Mutations in a minibinder against an XRE-family transcriptional regulator

The target is a transcriptional regulator with an XRE-family HTH domain, from Bacillaceae.

Target sequence: MLDFEEMKLGRFFEDLRRMHRKSQDDLQTDANLDRRTISNLENDKTKPSFETLVKLACAYDMLPSELFLEMEKRTNLLECLKKNNTESE

Starting binder, the first template: MITLDELFWEFVEALFELKRDPNFTEEDVERFAFEQRTAYERFVEEVKAAGDDGEDGERLRFLAKIYNAFMNARIERLFEEAREREAAQ

All structures and binding changes described here are computational predictions, not experimental observations.

Predicted affinity for the target after D5->T/R20->D/R59->H/Y67->W: reduced. On binder helix 1, T5 keeps the contact with target S49 and the hydrogen bond to the target's F50 backbone, while D20 remains peripheral. On helix 3, W67 still packs against target F50 and H59 gains a hydrogen bond to target E51. Binder F16 loses target E72, but the contacts offer no clear explanation.

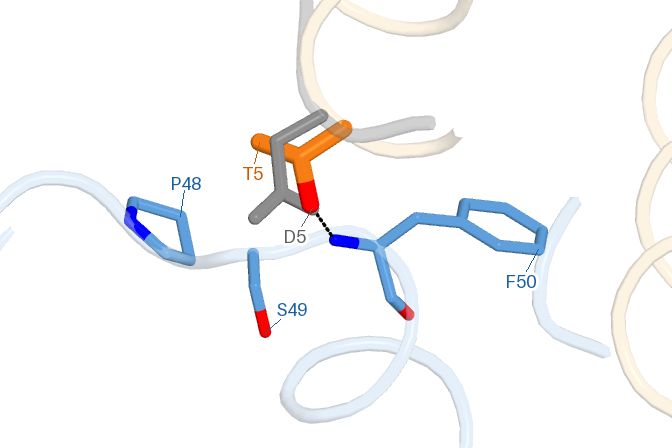
D5->T beside target P48, S49 and F50, with the old side chain gray, the new one orange and target residues blue. The close-ups each come from a single predicted structure, whose polar contacts are dashed; the text goes by what most predictions agree on, which may be fewer bonds.

Following F8->M/V12->S/F70->M/R74->K, the complex shows severely impaired binding in the prediction. M8 retains the partners of F8 and K74 keeps the salt bridge to target E72. However, binder positions 12, 15 and 70 all lose target F68, and M70 also loses target P64. Stripping nonpolar cover from the F68 ring is a plausible cause.

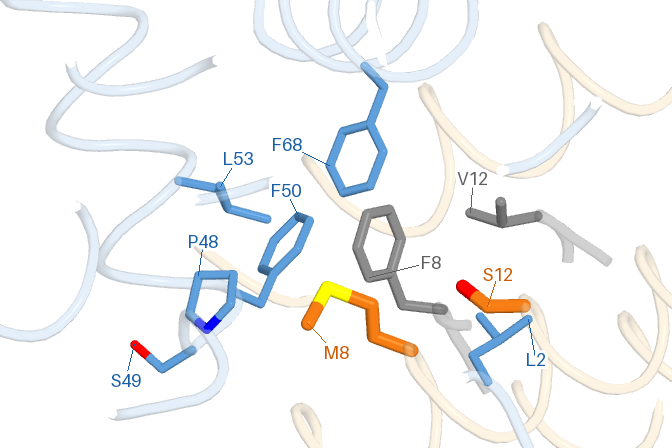
F8->M/V12->S with target L2, F50, L53 and F68.

There is reason to expect that R20->K/I66->L leaves binding about as strong as before. L66 meets target F50 and V54 just as isoleucine does, suggesting that either aliphatic shape fits. K20 gains a hydrogen bond to target N85 without evident benefit, and the template is retained.

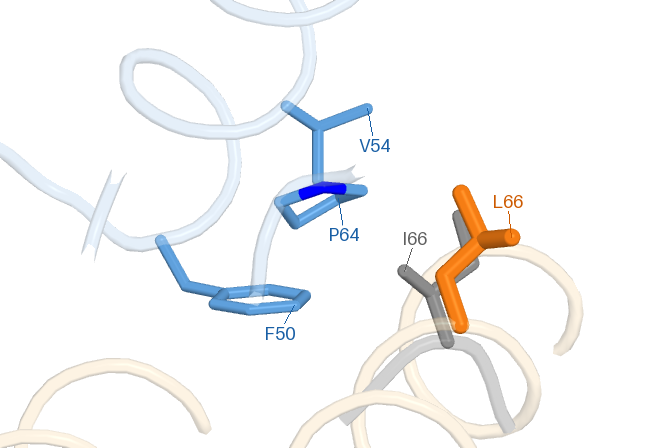
I66->L with target F50, V54 and P64.

Computed affinity after W9->Y/F16->L: improved. Y9 preserves the packing against target K47 and P48 and the hydrogen bond to the P48 backbone, and adds target F4. L16 keeps target L77 and trades E72, L78 and L81 for L2. The smaller side chains may seat helix 1 better against the target's N-terminal residues, although their contributions are not separated. This mutant becomes the template.

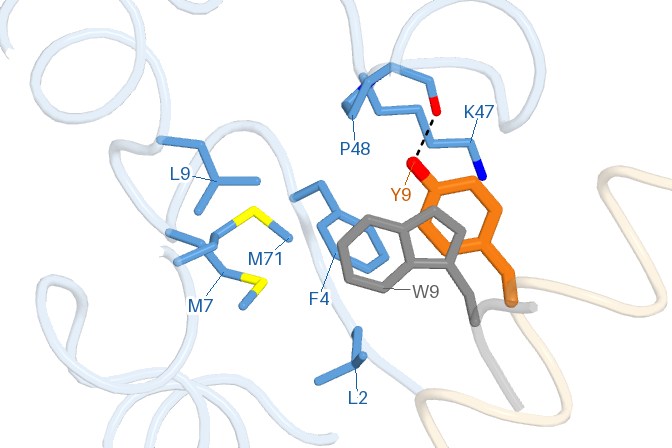
W9->Y with target L2, F4, K47 and P48.

Following L4->F/F8->R/L16->D/E17->R, the modelled complex shows greatly impaired binding. No reliable binding geometry emerges. In the template, F8 lies against target F50, L53 and F68, and L16 against target L2 and L77. Placing charges in both hydrophobic sites probably carries a heavy desolvation cost.

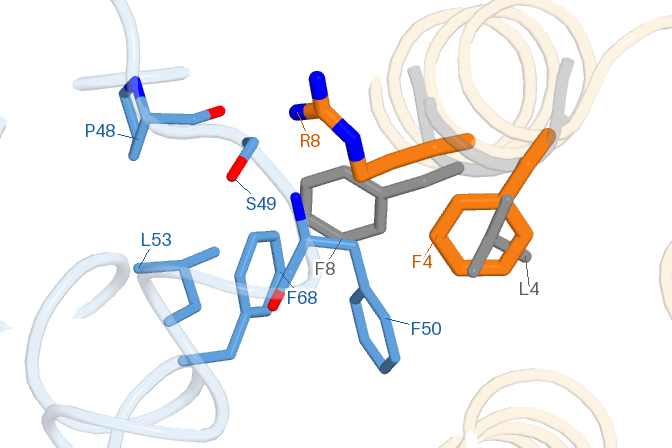
F8->R/L4->F overlaid on the template's pose, near target F50, L53 and F68.

There is reason to expect that R59->A/F70->P/A73->P/R77->H makes binding much weaker. This mutant also cannot be placed with confidence. It removes the F70 ring, which spans target F50, P64, S65 and F68. Proline lacks the amide hydrogen needed for helical hydrogen bonding, so two of them probably distort helix 3 as well.

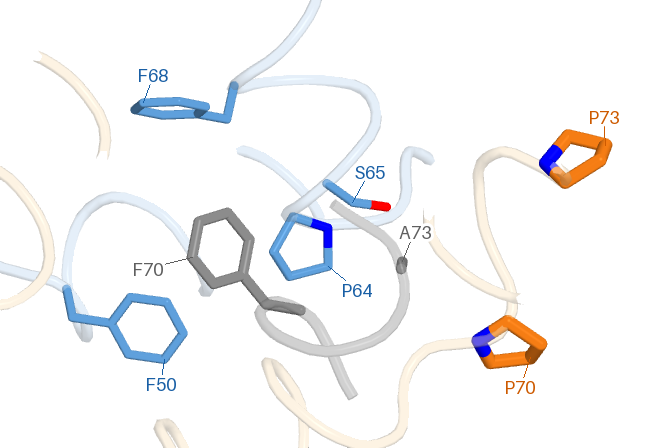
F70->P/A73->P overlaid on the template's pose, near target F50, P64, S65 and F68.

Predicted affinity after L15->Y/Y67->F: essentially unchanged. Y15 keeps target F68 and extends to hydrogen-bond with target E72, while F67 meets target F50 as tyrosine does. Binder E13 gains target M1, but R74 exchanges its E72 salt bridge for a hydrogen bond to target S65, and F8 loses F68. Gains and losses may cancel, and the template stays.

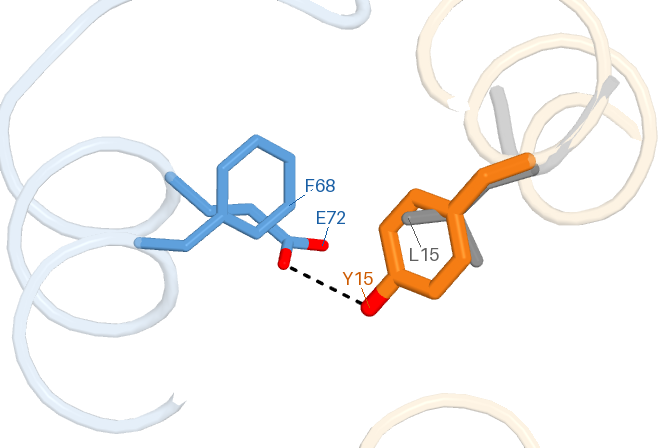
L15->Y with target F68 and E72.

Following L15->V/R20->Q, the complex shows roughly unchanged binding in the model. The shorter V15 leaves target F68, as does binder F8, but binder R74 now rests against that ring, perhaps compensating. Q20 only grazes target L78. Neither original side chain appears essential, and neither mutation is kept.

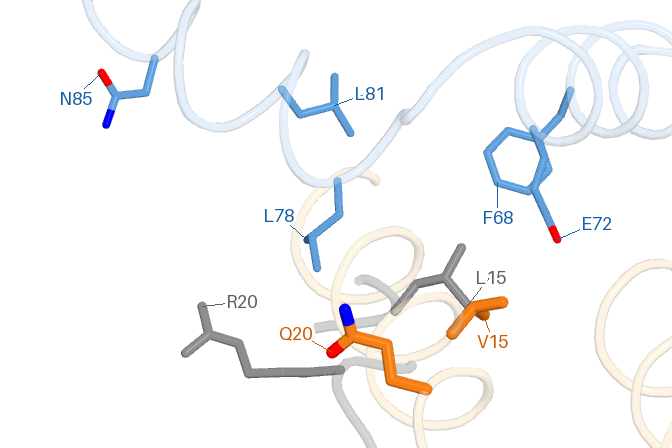
L15->V/R20->Q with target F68, E72, L78 and L81.

There is reason to expect that Y9->L/R20->K/R74->Q/R77->I makes binding weaker. L9 retains target F4 but loses K47, P48 and the backbone hydrogen bond, which its side chain cannot form. Q74 gives up the salt bridge for contacts with target S65 and F68, I77 meets target L69, and K20 reaches target N85. The losses at position 9 may outweigh these additions.

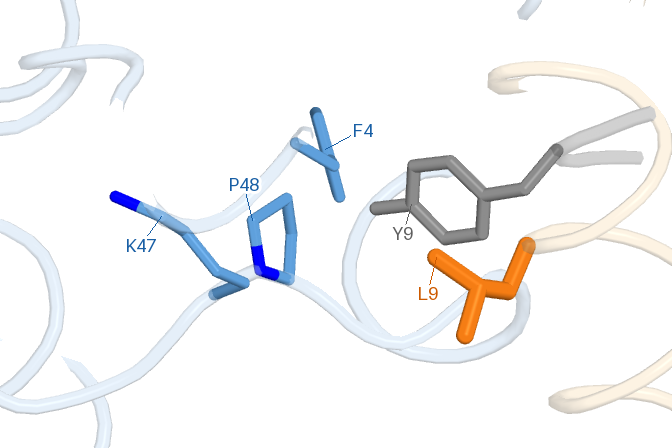
Y9->L with target F4, K47 and P48.

Computed affinity after L4->Y/F8->Y: sharply reduced. Y4 largely loses the leucine's contact with target F50, and binder D5 no longer hydrogen-bonds to that residue's backbone. Y8 keeps target F50, L53 and F68 and adds S49, but brings a hydroxyl into mostly nonpolar surroundings. Either mutation could unsettle the start of helix 1.

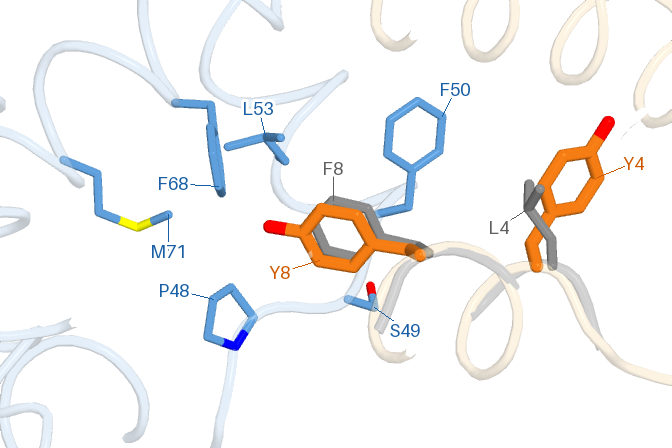
F8->Y/L4->Y with target S49, F50, L53 and F68.

Following D5->E/F70->I, the predicted complex shows strongly impaired binding. Both new residues keep their predecessors' partners, and binder F11 and R74 even gain target F68, so the contacts do not explain the result. A branched isoleucine may fit between target F50 and F68 less well than a flat ring, but the longer E5 could also contribute.

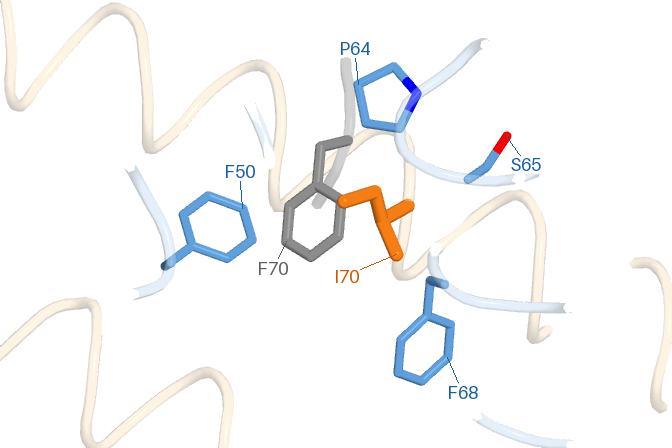
F70->I with target F50, P64, S65 and F68.

There is reason to expect that F8->L/F70->L makes binding far weaker. L8 keeps only target F50, losing L53 and F68, while L70 loses F50. New contacts from binder F11, E13 and L63 do not make up the difference. Hydrophobicity alone seems insufficient here, and at least one of the two positions probably needs the size and shape of phenylalanine.

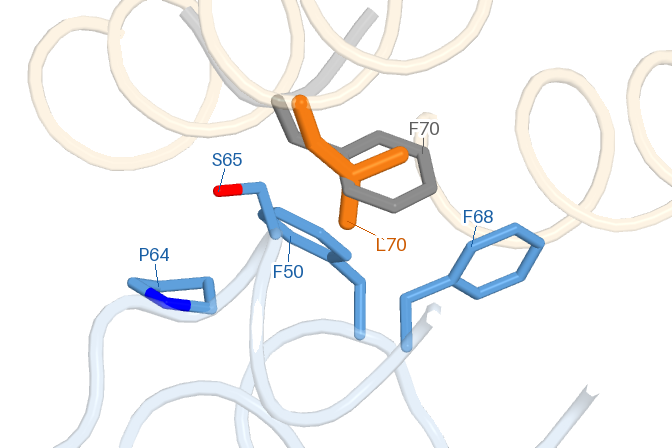
F70->L with target F50, P64, S65 and F68.

Predicted affinity after L4->Q/V12->D/R59->N/R74->Y: greatly reduced. The model gives no dependable arrangement of the two chains. Q4 and D12 put polar groups where the template covers target F50 and F68, and Y74 removes the salt bridge to target E72. Burying the D12 carboxylate is a likely liability, though it is not tested alone.

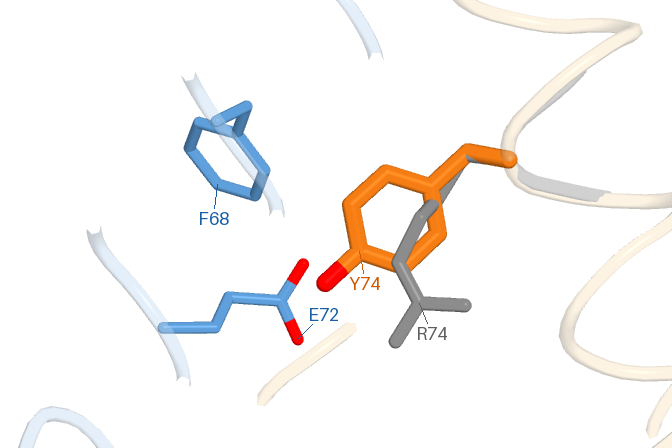
R74->Y overlaid on the template's pose, near target F68 and E72.

Following Y9->W/E13->D/L16->F/E80->R, the modelled complex shows impaired binding. W9 exchanges target F4 for M7, the shorter D13 nearly loses target L2, and R80 makes no stable contact. Binder R77 also approaches the like-charged target K73. F16 touches more residues than leucine, yet the outcome is consistent with the earlier preference for the Y9/L16 pair.

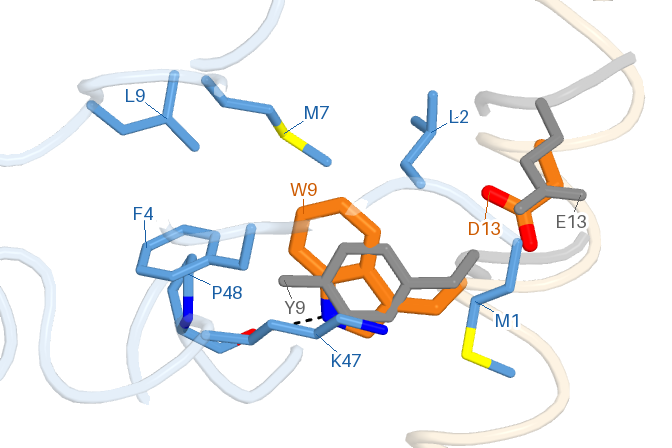
Y9->W/E13->D with target L2, F4, M7, K47 and P48.

There is reason to expect that I66->F/Y67->W makes binding weaker. Both residues still meet target F50, and F66 keeps target V54 and adds P64. Since no contact is lost, crowding around F50 is only a tentative explanation, though both W67 mutants so far fall below their templates.

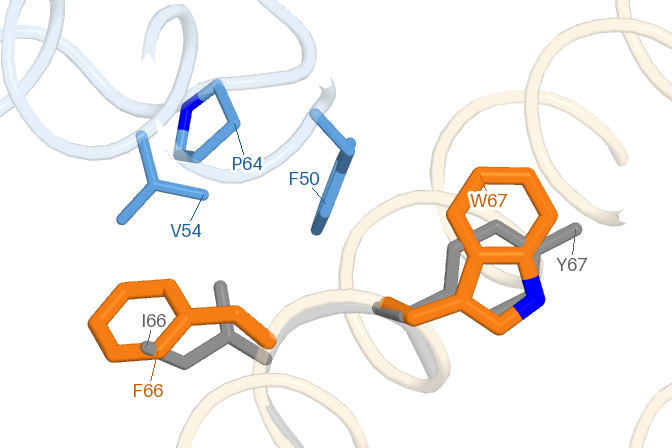
I66->F/Y67->W with target F50, V54 and P64.

Computed affinity after Y9->E/R59->S: strongly reduced. E9 forms a salt bridge with target K47 but gives up the ring's packing and its hydrogen bond to the target's P48 backbone. S59 loses only a marginal contact with target E51. Position 9 is therefore the likelier cause, with an ion pair apparently a poor substitute for the aromatic anchor.

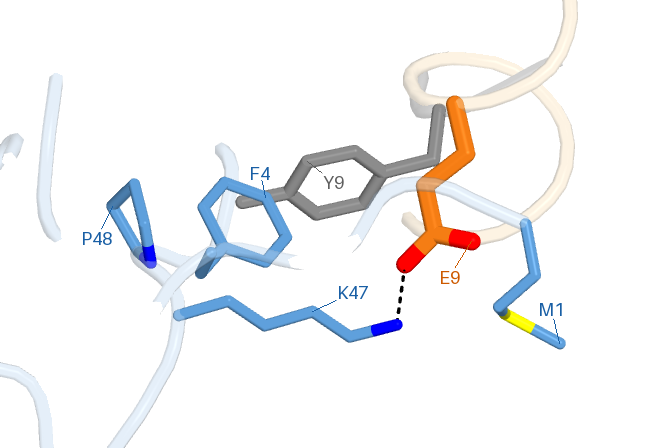
Y9->E with target F4, K47 and P48.

Following L15->Y/E27->A/Y67->F/R74->L, the complex shows improved binding in the prediction. Y15 again packs against target F68 and hydrogen-bonds to E72, and F67 stays on target F50. L74 trades the E72 salt bridge for nonpolar contact with target F68 and L69. Because L15->Y/Y67->F alone is neutral and position 27, on helix 2, makes no stable target contact, L74 is the likeliest source of the gain, although an indirect effect of A27 is not excluded. This mutant becomes the template.

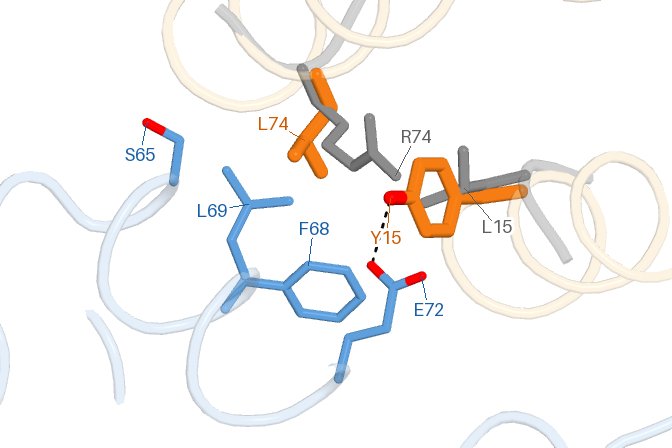
L15->Y/R74->L with target S65, F68, L69 and E72.

That template is the best design overall. It carries W9->Y/L15->Y/F16->L/E27->A/Y67->F/R74->L and is predicted to bind far better than the starting binder, with a confidently modelled interface.

Final binder sequence: MITLDELFYEFVEAYLELKRDPNFTEADVERFAFEQRTAYERFVEEVKAAGDDGEDGERLRFLAKIFNAFMNALIERLFEEAREREAAQ

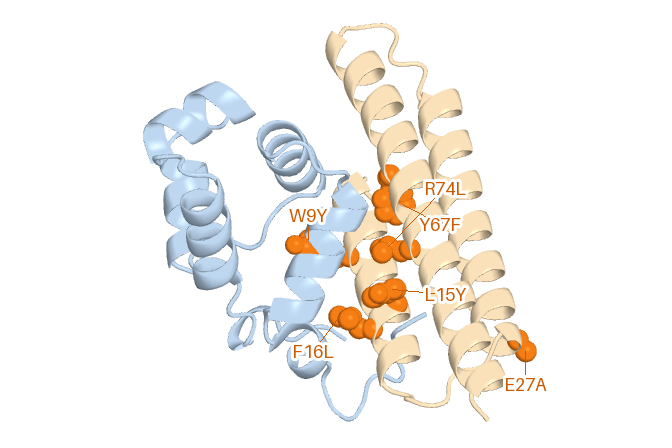
The final complex, with the target pale blue, the binder pale orange and side chains that differ from the start shown as orange spheres.

Against this target, the predictions favor a hydrophobic core built by binder helices 1 and 3 around target F50 and F68. They favor phenylalanine at binder positions 8 and 70: every mutant altering either fares much worse, though always with a second mutation present. Aliphatic L4, V12 and I66 belong to the same surface, with leucine tolerated at 66 and phenylalanine or tyrosine at 67.

Around this core, the predictions favor a ring with a hydrogen-bond donor at binder position 9, facing target K47 and P48, best as tyrosine paired with L16. They also favor Y15 on target E72 together with L74 on target F68 and L69. Polar support comes from binder D5 and E13, which hydrogen-bond to the target backbone, and from the salt bridges of K19 and R59 to target E72 and E51, while position 20 is tolerant. The predictions disfavor charges at binder positions 8, 9, 12 and 16, prolines within helix 3, and extra bulk at 66 and 67, even where such changes add contacts.